# Side-chain changes in a minibinder against a CBS domain-containing protein

The target was a CBS domain-containing protein from Bacteriovoracales.

Target sequence: MENMTANMYVISNLTFLAPESTVFDAYERMKRDQIHHIPVVANGEAIGIISDRDLQFVTLAGNSQNIKCKDIMTEAPVIVDTTTPLTDVADLMIGKKVNSVLINNSEGKVVGIFTSTDALKLLATQK

Starting minibinder sequence: MSEEELKLVKEVIQKNLDFLEKEYPEFKEKIDEMRKALAEAESFEEIAEKFLEIVENAPPDEKDVLNQNIKKILRIGRRVLEENQ

The two are predicted to dock like this:
Amino acid sequence: MENMTANMYVISNLTFLAPESTVFDAYERMKRDQIHHIPVVANGEAIGIISDRDLQFVTLAGNSQNIKCKDIMTEAPVIVDTTTPLTDVADLMIGKKVNSVLINNSEGKVVGIFTSTDALKLLATQK
Amino acid sequence: MSEEELKLVKEVIQKNLDFLEKEYPEFKEKIDEMRKALAEAESFEEIAEKFLEIVENAPPDEKDVLNQNIKKILRIGRRVLEENQ
Repeated sequence: MENMTANMYVISNLTFLAPESTVFDAYERMKRDQIHHIPVVANGEAIGIISDRDLQFVTLAGNSQNIKCKDIMTEAPVIVDTTTPLTDVADLMIGKKVNSVLINNSEGKVVGIFTSTDALKLLATQK
Repeated sequence: MSEEELKLVKEVIQKNLDFLEKEYPEFKEKIDEMRKALAEAESFEEIAEKFLEIVENAPPDEKDVLNQNIKKILRIGRRVLEENQ
């Protein structure tokens, strides 16, 4: 486990949204791809994370057509590089009280995501 | 802003405060302070000012999570206000 790094969660077809994307778009992408967290990205750089929980606030508002991802996203996402050990990532998630972190490459572009579900799956495979 | 627009925004904010309390029962005292400020406010700017003041006075270990959620609630409220003008 200590030799495992965030590089294991780099994704070649990472789902992401633009800050101007509607919350309806976010909902459809989460449903289609069966995911619960989507990075919000501008110019390859992560500026936030939107989750299925965030969509509950918009449902209570009644009209989602003009509410944008930038309006409900969690800003200042926790970001690690690809070399960060997964144990350190888990420590960050616990300390920052977040359920996901984003992974940047050396150029500062978001290339992956590691979630609390990923951490549970990893533990389940350890024997 | 009209009284009807403010009433609509207050209803949305109230529902979102209820959702937040259900998820974070430990925030009940701060949320009750926000409900009181919400009822008394005469403008959206007053709502935002009072809510952020309440967040700033929260215990340090609660402040970051409360702030993140209150910012979302206020941004949604402002959007509702803008869509009804």

All structures and binding effects described here were predicted by computation, and none was measured.

## The end of helix 4 and the face of helix 1

The first step mutated the binder's Glu83 to Thr. This glutamate, on helix 4, only grazed the target's Asn63, Asn66 and Ile67. Predicted binding was essentially unchanged, and the starting design remained the running best. Threonine stayed marginally in reach of the two asparagines, which suggests that neither the length nor the charge of the glutamate had contributed much.

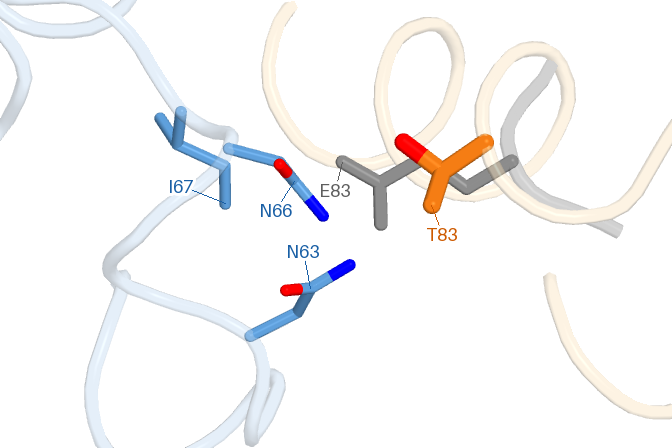
Glu83 to Thr near target Asn63, Asn66 and Ile67, with the old side chain in gray, the new one in orange and the target's residues in blue. In every panel, a dashed line is a polar contact in that particular model; only those that persist from model to model count as bonds in the text.

The second step changed Phe19 to Tyr on binder helix 1, where the phenyl ring lay against the target's Gln56, Phe57 and Leu60. The variant ranked about level with the running best and was not kept. Tyrosine preserved the ring's packing and formed a hydrogen bond to the backbone of target Arg53, while binder Glu23 ceased to pack against that arginine. The new bond may have done little more than offset this loss and the cost of taking a hydroxyl out of water.

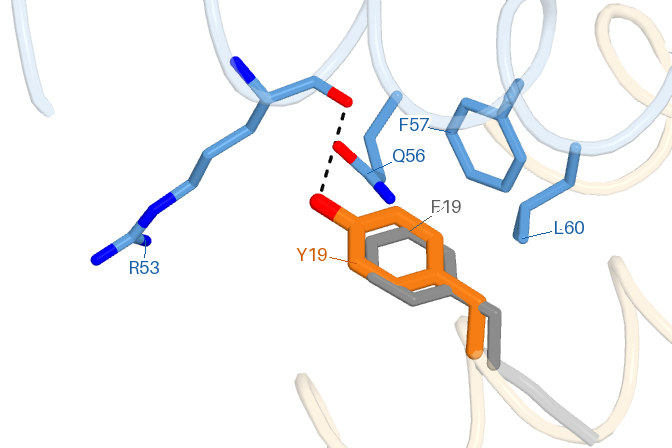
Phe19 to Tyr, shown with target Arg53, Gln56, Phe57 and Leu60.

## Helix 4 and the surface around target Phe57

The mutation of Arg75 to Phe altered a residue on binder helix 4 that had rested against target Asp71 and formed a salt bridge with target Glu75. The resulting design ranked higher and became the running best. Phenylalanine gave up the salt bridge but packed against target Ile67 as well as Asp71. Elsewhere on the helix, Asn69 came to lie against target Phe57, Lys72 gained a hydrogen bond to the backbone of target Ile72, and Ile76 reached target Val58. Exposed salt bridges often contribute little because water competes for both charges, so covering a nonpolar patch and seating the helix more closely were probably worth more.

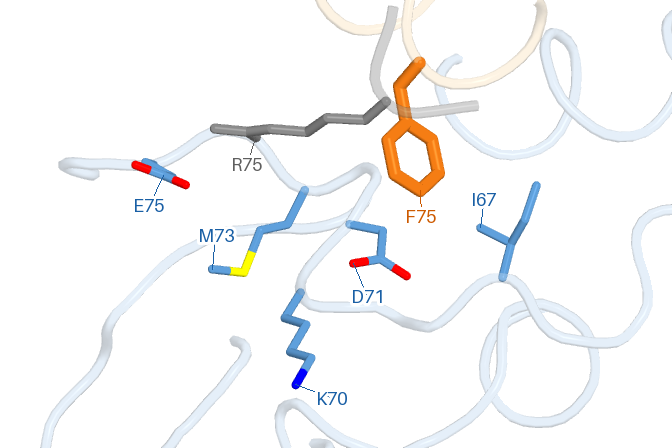
Arg75 to Phe, shown with target Ile67, Lys70, Asp71, Met73 and Glu75.

In the design carrying Phe75, the next step mutated Asn69 to His, replacing a helix 4 side chain that now packed against target Phe57. This was predicted to be damaging, and asparagine was retained. Histidine made only slight contact with Phe57. Its rigid, polar ring may have been harder to fit into this space than the small amide.

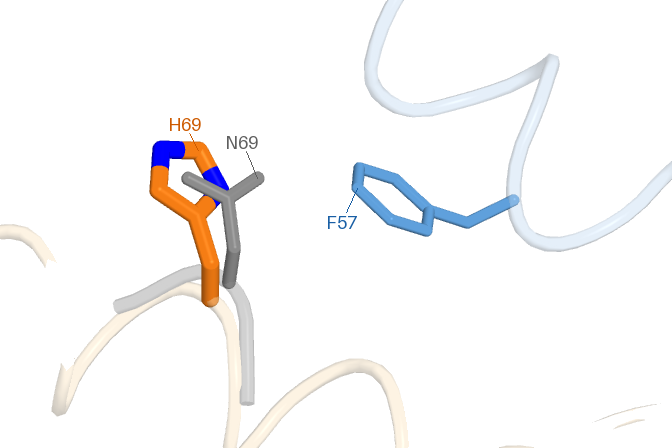
Asn69 to His beside target Phe57.

Phe19 to Tyr was then repeated in the Phe75 background, where the binder's phenylalanine touched target Arg53 in addition to Gln56, Phe57 and Leu60. Once again the ranking hardly moved, and Phe19 stayed. This time tyrosine lost the contact with Arg53 and made no hydrogen bond, although it still covered the other residues. Both comparisons suggested that the aromatic ring did the useful work and that the hydroxyl was optional.

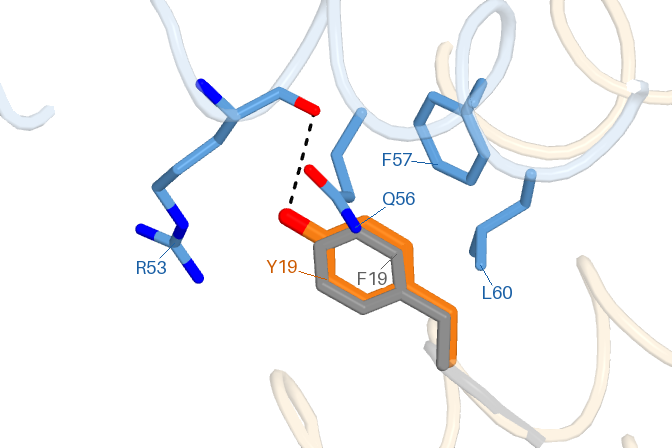
Phe19 to Tyr in the Phe75 background, shown with target Arg53, Gln56, Phe57 and Leu60.

The following step took Ile73 to Met on binder helix 4, at a position whose target partner was Phe57. Predicted binding was weaker, so the running best kept its isoleucine. Methionine still packed against Phe57, and the contacts alone did not account for the decline. One possibility is that a long, flexible side chain supported the target's ring less precisely than the compact isoleucine, which branches close to the backbone.

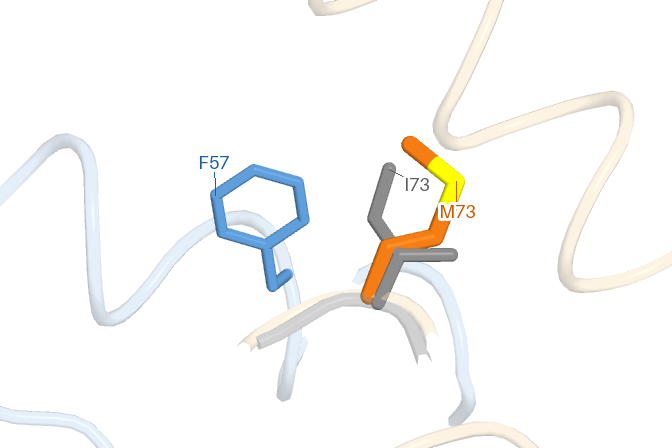
Ile73 to Met beside target Phe57.

## Polar side chains around the interface

In the binder loop following helix 1, the next mutation was Tyr24 to Glu. The tyrosine had been hydrogen-bonded to target Arg53. The change was expected to enhance affinity, and Glu24 joined Phe75 in a new running best. Glutamate formed a salt bridge with Arg53, and binder Leu20 gained packing against target Phe57. A carboxylate complements the positive guanidinium group better than a neutral hydroxyl does, which probably helped. The benefit could also have come partly from the closer fit of helix 1 on Phe57.

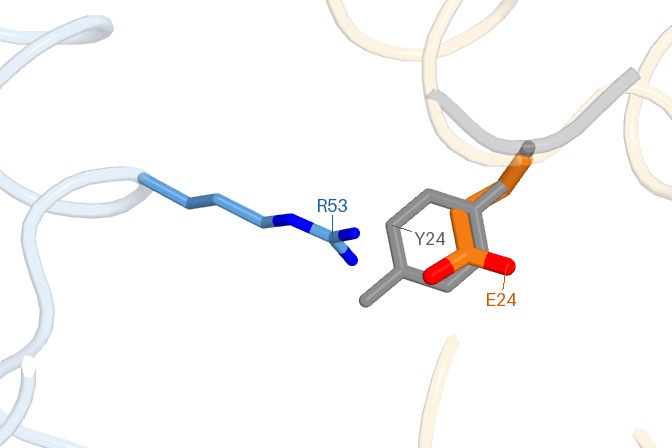
Tyr24 to Glu beside target Arg53.

Returning to the end of helix 4, a further step changed Glu83 to Asn. In the running best, the glutamate merely brushed target Asn66. The variant was neither superior nor inferior by the score and was set aside. Asparagine lay at the limit of contact with target Asn63 and Asn66. Binder Arg79 gained packing on target Ile67, while binder Asp61 lost its backbone hydrogen bond to target Lys97. As with threonine, the result implied that position 83 was too peripheral to matter much.

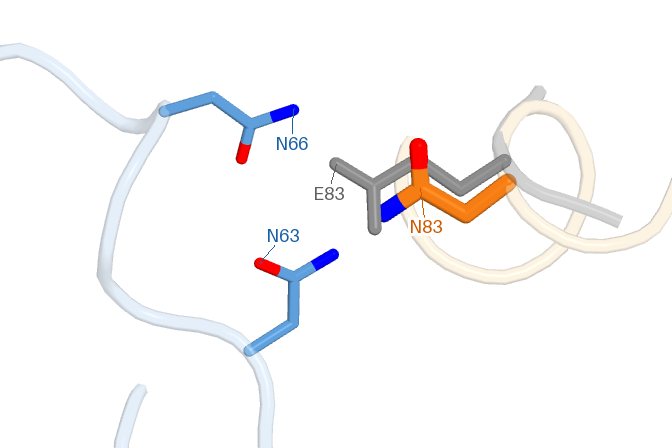
Glu83 to Asn, shown with target Asn63 and Asn66.

The mutation of Asn16 to Ile concerned a helix 1 residue that both packed against target Phe57 and hydrogen-bonded to its backbone. It was predicted to be tolerated, without any clear gain, and was not carried forward. Isoleucine could not make that bond but covered target Leu60 as well as Phe57. On helix 4, Gln68 came against target Thr74 and bonded to the backbone of target Glu75, and Lys72 reached Phe57. Meanwhile, the backbone-mediated bonds from binder Asp61 to target Lys97 and from binder Lys72 to target Ile72 disappeared. These gains and losses appeared to balance.

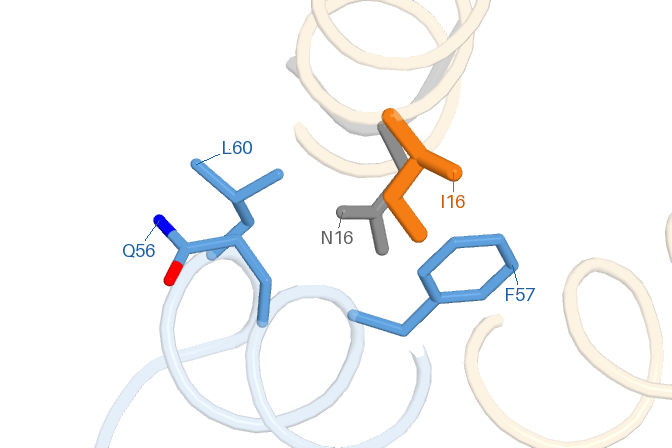
Asn16 to Ile, shown with target Gln56, Phe57 and Leu60.

Next came Arg79 to Lys on binder helix 4, where the arginine formed a salt bridge with target Asp71. The two designs ranked about equally, leaving Arg79 in place. Lysine kept the positive charge but no longer made the bridge, and packed against target Ile67 instead. Either this ion pair was worth little, or contact between the lysine's hydrocarbon stem and Ile67 compensated for it.

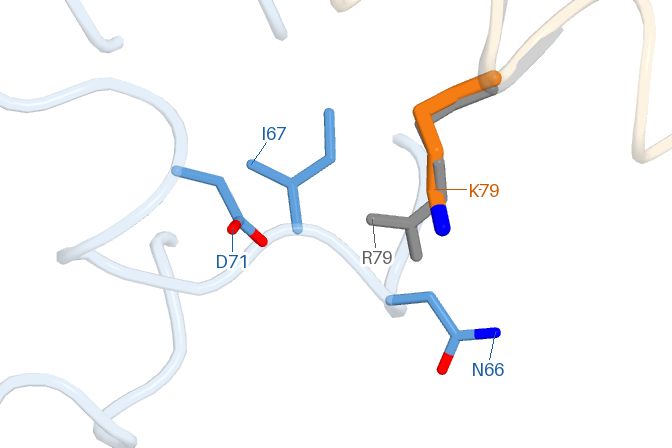
Arg79 to Lys, shown with target Asn66, Ile67 and Asp71.

At the other end of helix 4, a step changed Asp61 to Ala. This binder residue had been linked to the target's loop residue Lys97 by a backbone hydrogen bond. No appreciable change in affinity was predicted, and the running best stood. Alanine scarcely reached Lys97, while binder Glu23 gained packing on target Arg53. The link to Lys97 therefore seemed dispensable, consistent with its loss in the Asn83 and Ile16 variants at no evident cost.

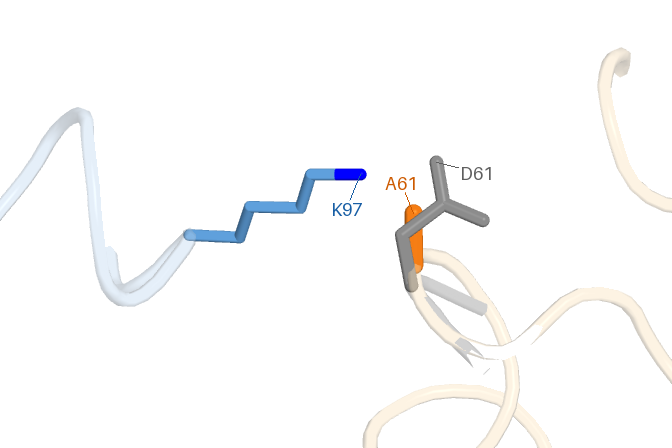
Asp61 to Ala beside target Lys97.

## The middle of helix 4

The mutation of Lys72 to Leu replaced a binder residue that packed against target Asp54 and Ile72. The lysine also formed a salt bridge with Asp54 and hydrogen bonds with target Thr74 and the backbone of Ile72. The variant ranked far lower and was discarded. Leucine packed against Asp54, Phe57 and Ile72 but made none of the polar interactions. Binder Phe75 gained contact with target Ile72, while binder Ile76 lost it. The lysine's ammonium group had apparently satisfied a cluster of target oxygen atoms, and covering that site with hydrocarbon probably left them short of partners.

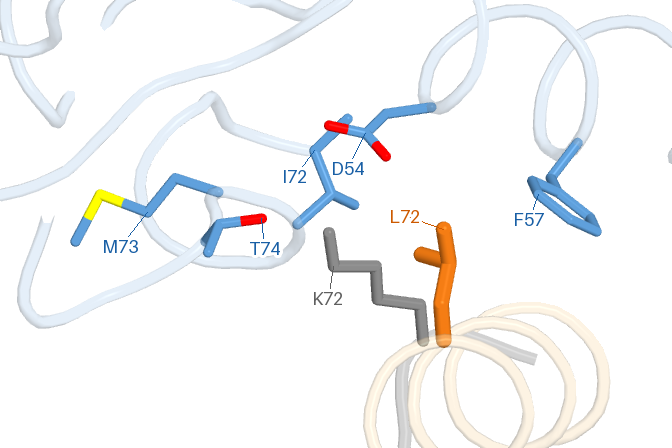
Lys72 to Leu, shown with target Asp54, Phe57, Ile72, Met73 and Thr74.

One helical turn further along, the next step changed Ile76 to Phe. The binder's isoleucine sat among target Phe57, Val58 and Ile72. This mutation was expected to reduce affinity sharply, and Ile76 was kept. The ring touched the same residues and extended to target Ala61 and Ile67, while binder Phe75 and Arg79 gained packing on target Ile72 and Ile67, respectively. On helix 1, however, Asn16 lost its hydrogen bond to the Phe57 backbone and Leu20 lost contact with Phe57. The larger side chain may have overfilled the site and displaced helix 1, so that broader contact came with a poorer overall fit.

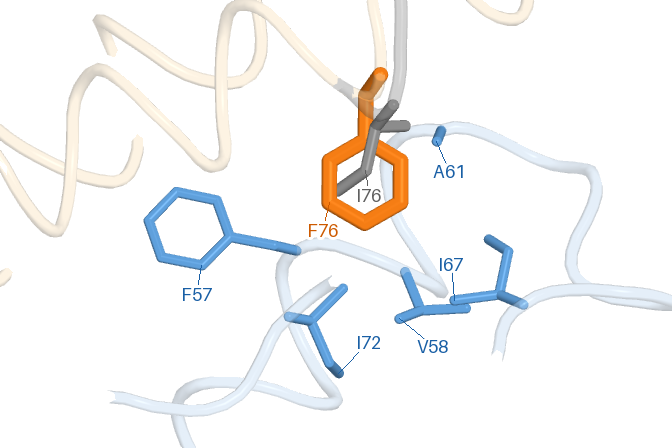
Ile76 to Phe, shown with target Phe57, Val58, Ala61, Ile67 and Ile72.

Another step mutated Lys72 to Val, again at the binder position that engaged target Asp54, Ile72 and Thr74. Predicted binding was much weaker, and the lysine remained. Valine packed against target Phe57 and Ile72 but did not reach Asp54, and binder Ile76 again lost contact with target Ile72. Binder Gln68 gained packing on Thr74 and a hydrogen bond to the backbone of target Met73, evidently without making up the deficit. Since nonpolar residues of different sizes both fared badly, the loss of the charged, hydrogen-bonding tip was the likeliest common cause.

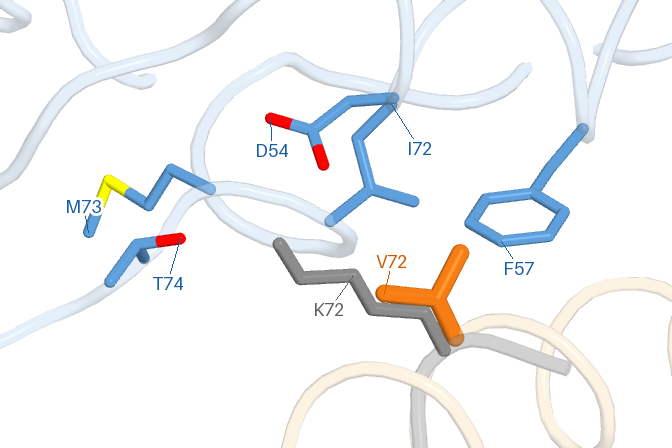
Lys72 to Val, shown with target Asp54, Phe57, Ile72, Met73 and Thr74.

The binder's Asn69, which by now only skimmed target Phe57, was the subject of the next mutation, Asn69 to Ile. The variant scored on a par with the running best and did not replace it. Isoleucine packed against target Arg53 and Phe57, and binder Glu83 came against target Ser64. The amide thus appeared unnecessary, although the extra packing brought no clear reward. The earlier decline with histidine, in a design that still had Tyr24, may have reflected the shape or chemistry of that particular ring.

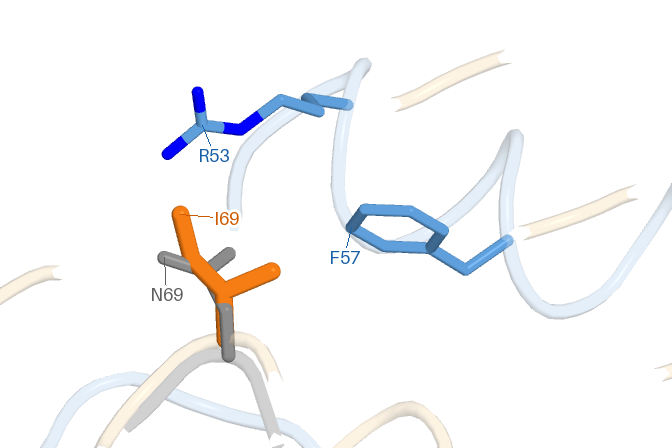
Asn69 to Ile, shown with target Arg53 and Phe57.

## Neighbors of target Leu60 and Phe57

On binder helix 1, the mutation of Lys15 to Glu reversed the charge of a residue that made only glancing contact with target Leu60. The design was markedly inferior by the score and was dropped. Glutamate was just as marginal a neighbor of Leu60, so the direct contacts did not explain the result. Elsewhere, binder Leu20 lost target Phe57, while binder Asn16, Lys72 and Ile76 gained packing on target Leu60, Phe57 and Ala61, respectively. The reversal may have acted indirectly, by shifting the helices or adding negative charge to an already acidic binder.

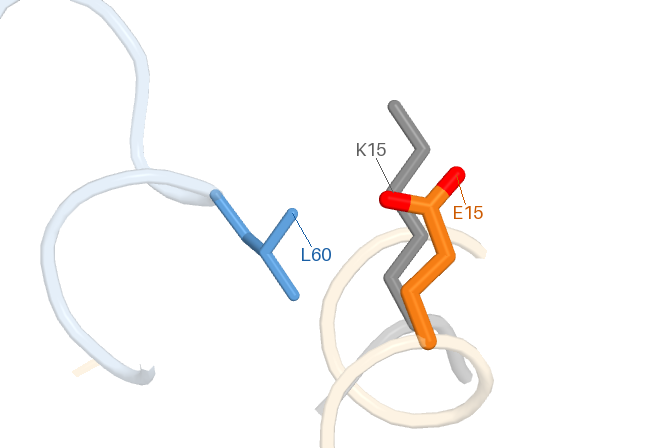
Lys15 to Glu beside target Leu60.

The next step changed Ile73 to Leu, exchanging the helix 4 side chain that packed against target Phe57 for its isomer. This was predicted to be severely damaging, and the running best was unchanged. Leucine hardly reached Phe57. Binder Asn16 gained packing on target Leu60 but lost its bond to the Phe57 backbone, binder Leu20 lost Phe57, and binder Lys72 lost its bond to the backbone of target Ile72. With size and hydrophobicity conserved, the position of the branch seemed to be what mattered.

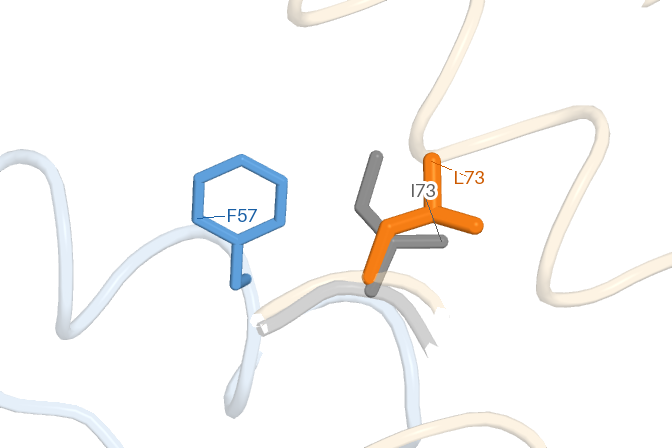
Ile73 to Leu beside target Phe57.

The mutation of Ile73 to Phe placed an aromatic ring at the same binder position, where isoleucine rested on target Phe57. It ranked far below the running best and was not adopted. Phenylalanine did pack against Phe57, but the Asn16 hydrogen bond and the Leu20 contact were again lost, as was the Asp61 bond to target Lys97. A new salt bridge from binder Glu26 to Lys97 and a bond from binder Gln68 to the backbone of target Glu75 did not compensate. Methionine, leucine and phenylalanine had all ranked below isoleucine, suggesting that its particular shape helped both helices fit around Phe57.

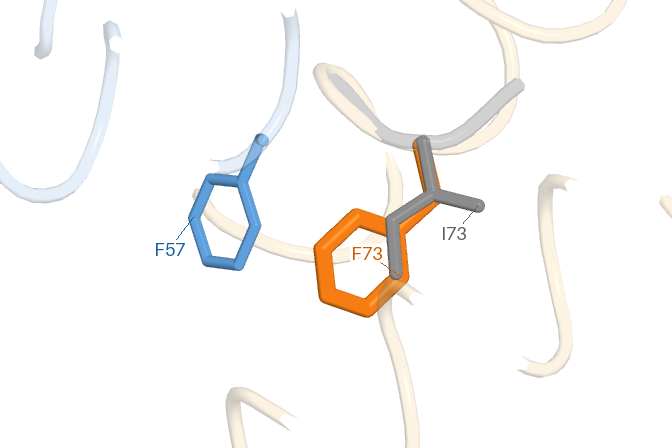
Ile73 to Phe beside target Phe57.

## What the target wants from a binder

The best design overall carried two mutations, Arg75 to Phe and Tyr24 to Glu. It ranked higher than the starting design, and its interface was predicted with confidence.

Final minibinder sequence: MSEEELKLVKEVIQKNLDFLEKEEPEFKEKIDEMRKALAEAESFEEIAEKFLEIVENAPPDEKDVLNQNIKKILFIGRRVLEENQ

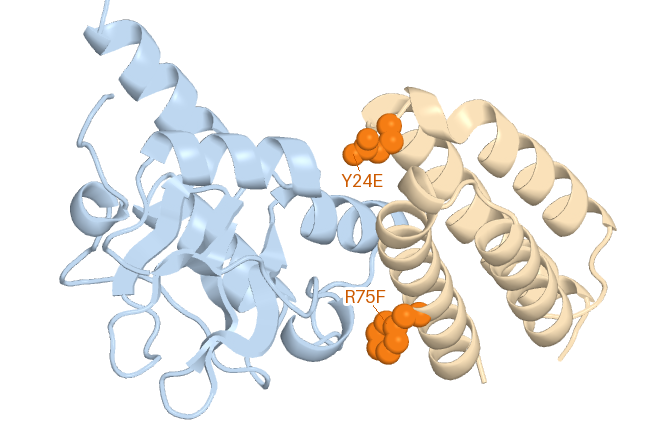
The whole final complex, with the target in pale blue, the binder in pale orange and the side chains that differ from the start as orange spheres.

The predictions favored a closely fitted nonpolar surface around target Phe57, built from binder Phe19, Leu20, Ile73 and Ile76, with Asn16 bonding to the target backbone and Val12 resting on target Ala61. Isoleucine was preferred at positions 73 and 76, and either phenylalanine or tyrosine served at 19. At position 75, an aromatic ring against target Ile67 and Asp71 was preferred to arginine.

Beside this surface, the predictions favored lysine at binder position 72, serving target Asp54, Thr74 and the Ile72 backbone, and an acidic residue at 24, joining Glu23 opposite target Arg53. Binder positions 16, 61, 79 and 83 accepted the alternatives tried, and 69 accepted isoleucine.

The changes to avoid, by these predictions, were a nonpolar residue at 72, a reshaped side chain at 73, a bulky ring at 76, histidine at 69 and, for less evident reasons, glutamate in place of Lys15. Added contacts were a poor guide when they came at the expense of the lysine's polar network or the fit around Phe57.